The target is a CopG family ribbon-helix-helix protein from a Chloroflexota bacterium.

Target sequence: MRYTISHAQHMRSPAQRPRRRTQQNTSCYTSVVARARKAYLPARIGADVLRRLDRHARRLGKPRSNLVERYVEEGLYMDEHPGIVFTEGPAGRRPSLARFRGLDVWQVINTLHANDGELSDAADVLNVPDSEVRAALAYYADHRGEIDEWIRANDEEGERIAEAQRRQKEVARR

Starting binder sequence: MTKETRKELKRLLLQMSQFGNIDDEEKFNEAKEKFLEVVAKTEMTEEEWKEILKGAIMVAKIFGDQELLEVFNQ

Predicted structure:
């Protein structure tokens, strides 16, 4: 009955809910002087670790190299921002508060913007200490484009859904 | 609605999203029940309703919650 909800949503099943791909920060530019955006990284890792990596890559339907790059980037970001972790969710993998799991950085920043940049007001709405909002803000300062895109994509999807709901209600009333 | 009620509704939507993101059904449902209770007893302007509706429908669709869908999407 409902779940499909219970079964799929909580396990990040893609079939029951459209998983919205947020716009990633994609740059198509290439400068003649800057000929490569990526560098080659030869490395050896433990056989057990590689097997686990390959299992995850198969489950996610992603190339091994994409997952390696993601984990290395996330590891560096978490070292630079110890209050931030990366959490898998229905809309994809994104940065979130380590101590208040499930609260994504984009949600914290969106709440901060909705409260006119008043940090303690946002913290009150989020039900977290001021320090958590400061941690998300520090991450945002280093990753502005990525977080802005999450916020923008969320707003656009919400508007689309609300408009569709209004049209359905109008038609049902005749 | 009062600023305090608007803040409470926003907090409850955030809590549903938070606990849904980590598969905590008990806390998700606690936040949902409180959210619906507050909505039922609150008068809202069209702009206030539009704001809350967008949040509720988004949560309902992301987490596939049938009750929220029936209240806000149908």
């Amino acid at each position: 009955m409902r779940y499909t909800i219970s079964h799929a949503q909580h396990m990040r099943s893609p079939a029951q809910r459209p998983r919205r791909r947020t716009q990633q920060n994609t740059s198509c530019y290439t400068s003649v002087v800057a000929r490569a955006r990526k560098a080659y990284l030869p490395a050896r890792i433990g056989a057990d670790v590689l097997r686990r990596l390959d299992r995850h890559a198969r489950r996610l339907g992603k190339p091994r190299s994409n997952l390696v790059e993601r984990y290395v980037e996330e590891g560096l970001y978490m070292d630079e921002h110890p209050g931030i972790v990366f959490t898998e969710g229905p809309a994809g993998r994104r940065p979130s508060l380590a101590r208040f799991r499930g609260l994504d950085v984009w949600q914290v920043i969106n709440t901060l913007h909705a409260n006119d940049g008043e940090l303690s007001d946002a913290a009150d709405v989020l039900n977290v200490p001021d320090s958590e909002v400061r941690a998300a803000l520090a991450y945002y300062a280093d990753h502005r484009g990525e977080i802005d895109e999450w916020i923008r994509a969320n707003d656009e999807e919400g508007e689309r859904i609300a408009e569709a709901q209004r049209r359905q209600k109008e038609v049902a009333r005749r | 609605m009062t600023k305090e009620t608007r803040k409470e509704l926003k907090r409850l939507l955030l809590q549903m999203s938070q606990f849904g993101n980590i598969d905590d059904e008990e806390k998700f449902n606690e936040a949902k029940e409180k959210f619906l209770e507050v909505v039922a007893k609150t008068e809202m302007t069209e702009e206030e309703w539009k704001e809350i509706l967008k949040g509720a429908i988004m949560v309902a669709k992301i987490f596939g919650d049938q009750e929220l869908l029936e209240v806000f999407n149908q």

All structures and outcomes described here are predictions of the interface, and none has been tested by experiment.

The first design combines the binder edits Q18->T and D23->Y. Q18, in helix 1, hydrogen-bonds to the backbone of target R101 and lies against G102 and L103, while D23, in a loop, has no steady contact. The pair is predicted to be strongly harmful. T18 keeps only G102, Y23 meets target G89 and P90, and binder K7 and R11 lose their salt bridges to target D124. Threonine may be too short to reach the backbone, although either edit could be responsible.

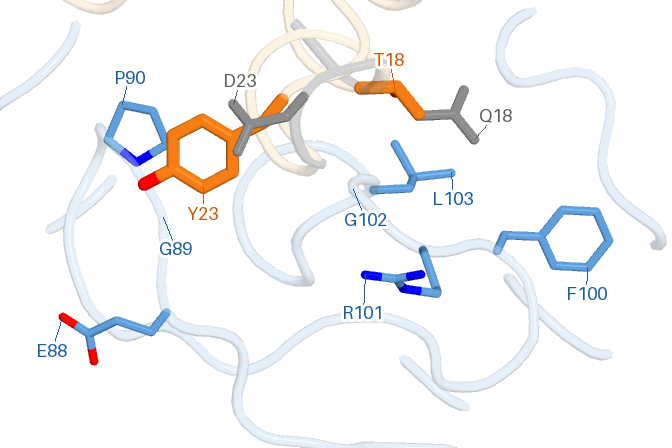
Q18->T and D23->Y near target G89, P90 and R101 to L103, with old side chains in gray, new ones in orange and target residues in blue. Each close-up shows one of several predicted models, with close polar atoms joined by dashes; the text counts only contacts that most of the models share.

The next design pairs K54->R with Q66->Y. K54, in helix 3, rests against target G158 and E159 and forms a salt bridge with the latter; Q66, in helix 4, has no lasting contact. Together the edits are predicted to be harmful. R54 retains the bridge but loses the packing, and Y66 finds no partner. Lysine may fit this surface better than the broader arginine, but the edits are not separated.

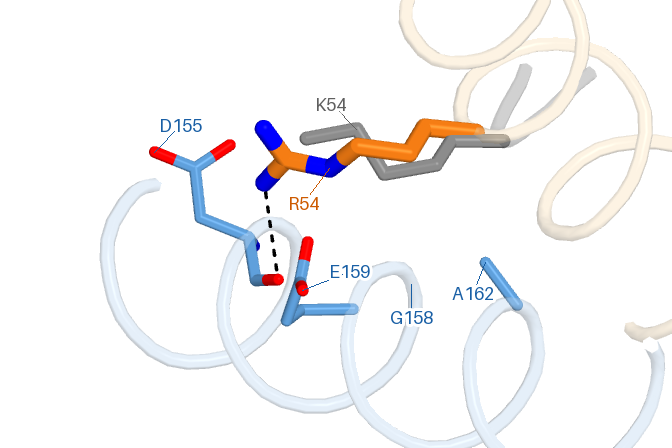
K54->R beside target D155, G158, E159 and A162.

N21->Y is tried with E25->V. Binder N21 hydrogen-bonds to target R94 and the backbone of G102, whereas E25, in helix 2, makes no stable contact. This design is predicted to be very harmful. Y21 lies against target T87, R101 and G102 and hydrogen-bonds to R101, but N21's bonds are gone, as are the contacts of binder Q18 and I22 with R101. V25 engages nothing. The large ring plausibly displaces its neighbors from the target loop.

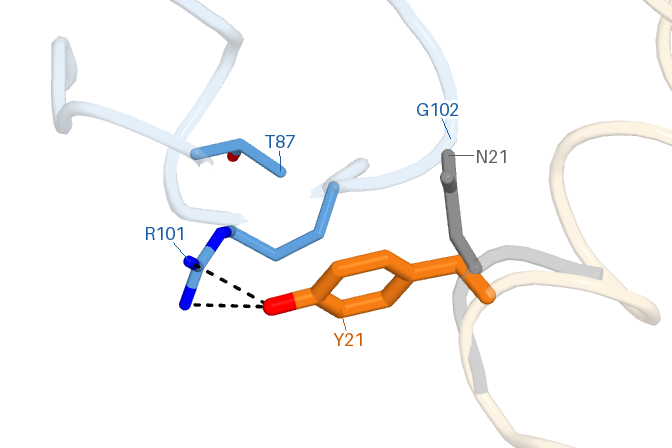
N21->Y near target T87, R101 and G102, with the old binder superimposed on the new pose.

Another design carries K7->P and F63->W. K7, in helix 1, forms a salt bridge with target D124 and touches V125, and F63, in helix 3, leans on target P90. The combination is predicted to be severely harmful. No reliable binding arrangement emerges, so new contacts cannot be assigned. Proline removes the charge and can disrupt a helix, though the bulkier tryptophan may also contribute.

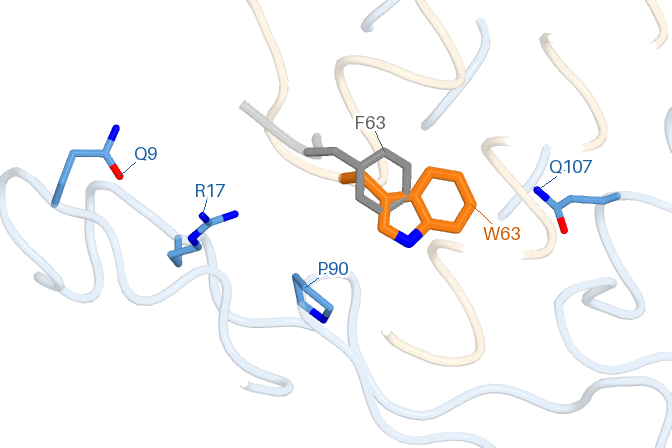
F63->W with target Q9, R17, P90 and Q107.

The single edit N73->M changes a helix 4 residue that only grazes target Q165 and Q168. It is predicted to be harmless, with no clear benefit, and the starting binder remains the running best. M73 brushes the same residues just as lightly, which may explain why little changes.

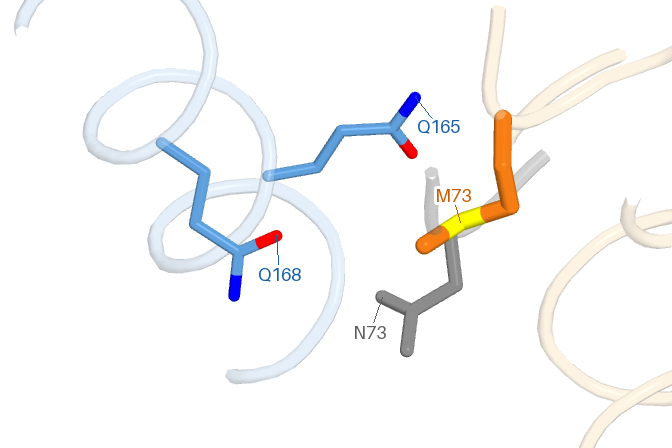
N73->M beside target Q165 and Q168.

N73->M is then combined with K10->M, at a helix 1 position in marginal contact with target V125. The pair is predicted to be helpful, and both edits enter the running best. M10 remains marginal, but M73 now rests against target Q165 and hydrogen-bonds to it through the backbone. Binder K54 gains a salt bridge to target D155 and M58 reaches G158, while N21 loses target R94 and F63 leaves P90. Since N73->M alone is neutral, K10->M appears to matter, by itself or in combination, although its own contacts do not show why.

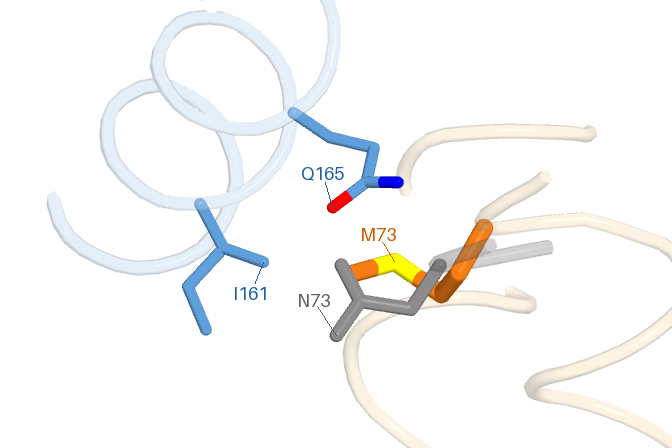
N73->M beside target I161 and Q165.

I57->A shortens a helix 3 side chain that sits against target I161. The prediction is that this is harmless, and the running best stands. A57 still touches I161, binder L53 reaches target A162, and N21 recovers its bond to target R94. These adjustments may offset the lost bulk.

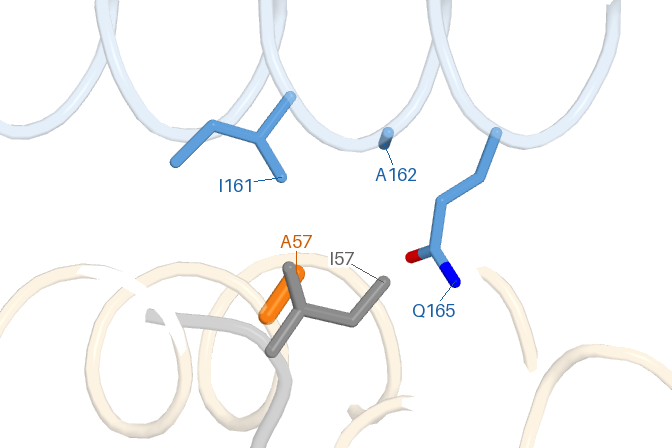
I57->A near target I161, A162 and Q165.

I57->L replaces the same contact with target I161 by a side chain of equal size and different shape. This edit is predicted to be helpful and is carried forward. L57 spans target I161 and Q165, and binder K61 gains a salt bridge to target E157. Leucine branches farther from the backbone and favors helices more than isoleucine does, which may seat helix 3 better.

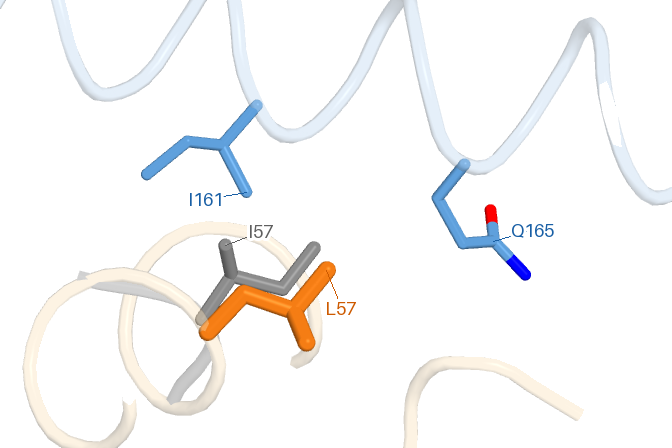
I57->L beside target I161 and Q165, with the old binder superimposed on the new pose.

F63->S removes an aromatic ring that has no steady target contact in the running best. It is predicted to be harmless and is not retained. S63 merely skims target R19. Binder E46 and W49 gain contacts around target A162 to R166, while L53 and L57 lose Q165, so gains and losses may cancel.

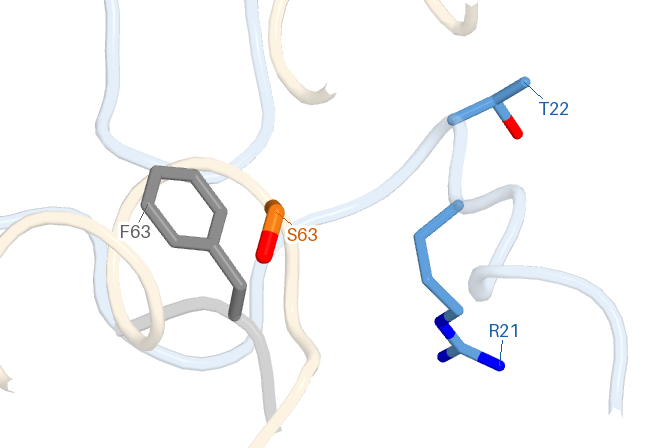
F63->S near target R21 and T22.

The following design joins A40->N to K61->E. A40, in helix 2, has no regular partner, while K61 pairs with target E157 and lies against I161. The edits are predicted to be harmless overall, leaving the running best unchanged. N40 makes no steady contact. E61 sits near the like charge of E157 but keeps I161 and forms a salt bridge with target R160, which probably compensates.

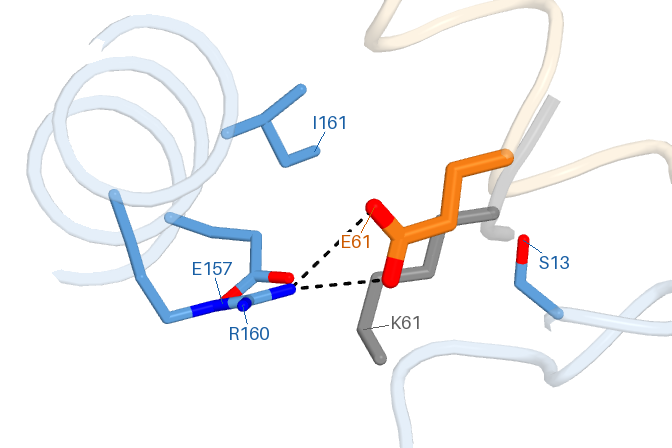
K61->E with target S13, E157, R160 and I161.

F19->Y adds a hydroxyl to a helix 1 residue without a persistent target contact. This too is predicted to be harmless, and it is not kept. Y19 likewise stays off the target, consistent with a conservative edit outside the interface.

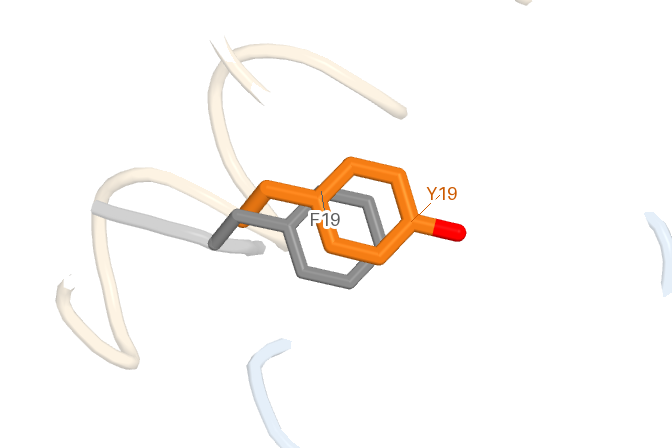
F19->Y, with no target residue close enough to be drawn.

N21->Q lengthens the side chain that, in the running best, hydrogen-bonds to target R94 and the G102 backbone. The edit is predicted to be harmful. Q21 makes neither bond and only brushes target G89, P90, A91, R94 and G102. The amide is unchanged but sits one carbon farther out, suggesting that this site depends on precise reach.

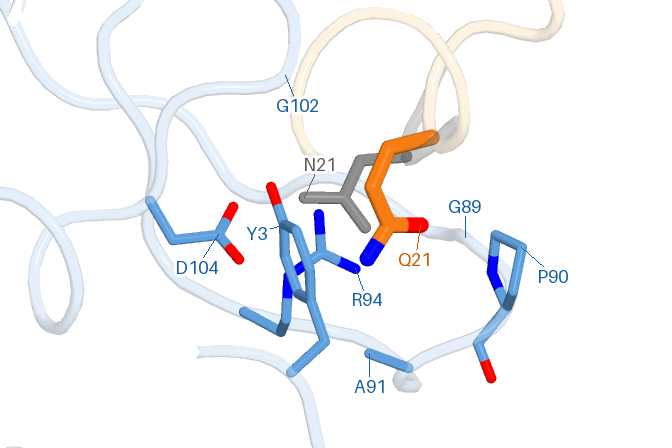
N21->Q among target Y3, G89 to A91, R94, G102 and D104.

K61->Y replaces the lysine that pairs with target E157 and touches I161. The substitution is predicted to be harmless but is not adopted. Y61 gives up the salt bridge and keeps I161. Lysine, glutamate and tyrosine all make that contact, so packing seems to matter more here than charge.

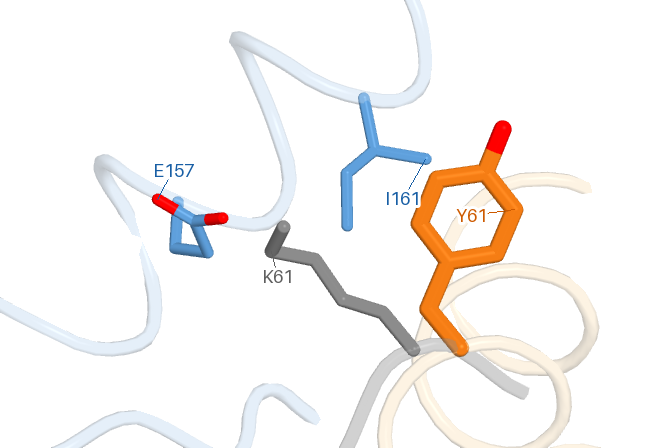
K61->Y beside target E157 and I161.

L36->D alters a helix 2 residue with no steady target contact. It is predicted to be highly harmful. D36 has no such contact either, yet binder K7 loses its bridge to target D124, and L53 and K54 lose packing against target Q165 and G158, while W49 and K50 find new partners. L36 may belong to the binder's hydrophobic core, where a charge would disturb the arrangement of the helices.

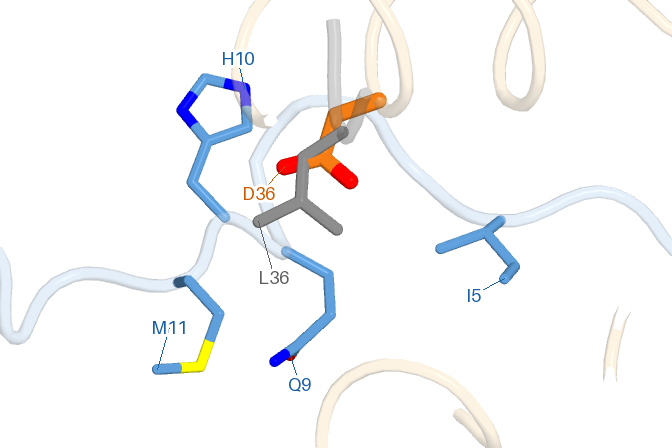
L36->D with target I5, Q9, H10 and M11.

L57->P changes the leucine lying across target I161 and Q165. Proline here is predicted to be harmful. The binder adopts a different pose, with P57 against target W106 and Q107. Because alanine is tolerated at this position, a distorted helix 3 is a likelier cause than reduced size.

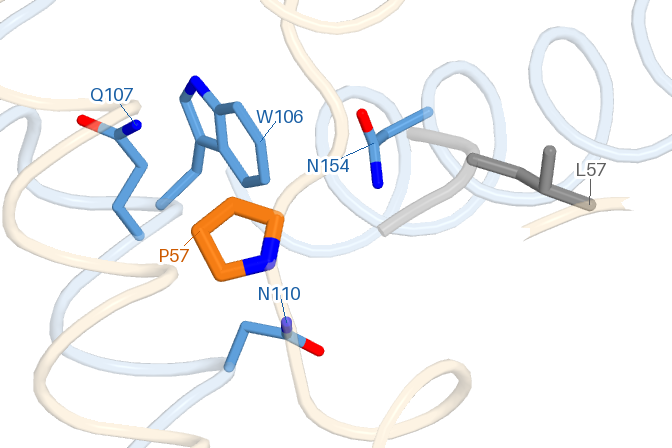
L57->P near target W106, Q107, N110 and N154, with the old binder superimposed on the new pose.

K7->A trims the lysine that forms a salt bridge with target D124 and touches V125. The edit is predicted to be strongly harmful. A7 has no steady contact, and binder R11 also loses its salt bridge and backbone hydrogen bond to D124. K7 therefore appears to anchor this end of helix 1, which would also fit the result for the design containing K7->P.

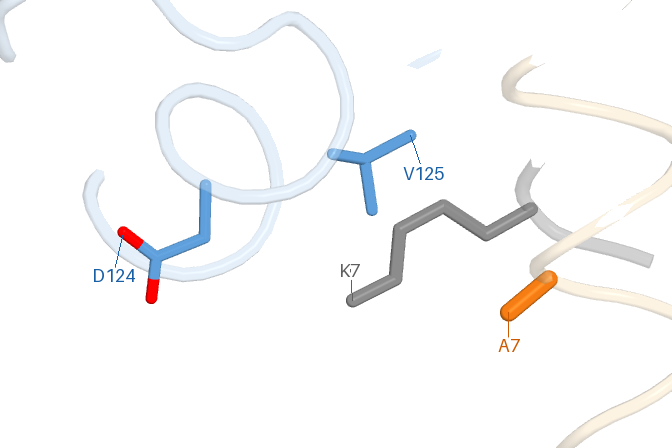
K7->A beside target D124 and V125.

The overall best design carries K10->M, I57->L and N73->M. Its interface is predicted with confidence and is computed to be far better than that of the starting binder.

Final binder sequence: MTKETRKELMRLLLQMSQFGNIDDEEKFNEAKEKFLEVVAKTEMTEEEWKEILKGALMVAKIFGDQELLEVFMQ

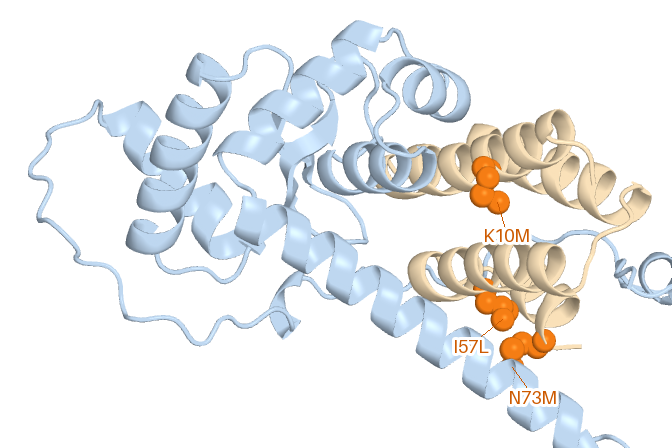
The final complex, with the target in pale blue, the binder in pale orange and side chains that differ from the start as orange spheres.

The predictions favor a binder that engages this target mainly through helices 1 and 3. In helix 1, they favor long, positive side chains at K7 and R11 for target D124, with hydrophobic L14 against target V125 and L126. Polar residues of suitable reach follow: S17 for target Q107, Q18 for the R101 backbone, and N21 for R94 and the G102 backbone, with I22 resting against R101. The evidence from single edits is clearest for K7 and N21.

In helix 3, the predictions favor leucine at 57 and nonpolar L53 and M58 along the target helix from E157 to Q165, with K54 pairing with target D155 and E159. Position 61 accepts varied side chains that reach target I161, and position 63 needs no ring. Binder F72 and M73 add contacts to target Q165, and the methionines at 10 and 73 are favored as a pair. The changes to avoid, by these predictions, are removing the lysine at 7, enlarging N21, placing proline in the contact helices and putting a charge at the probably buried L36.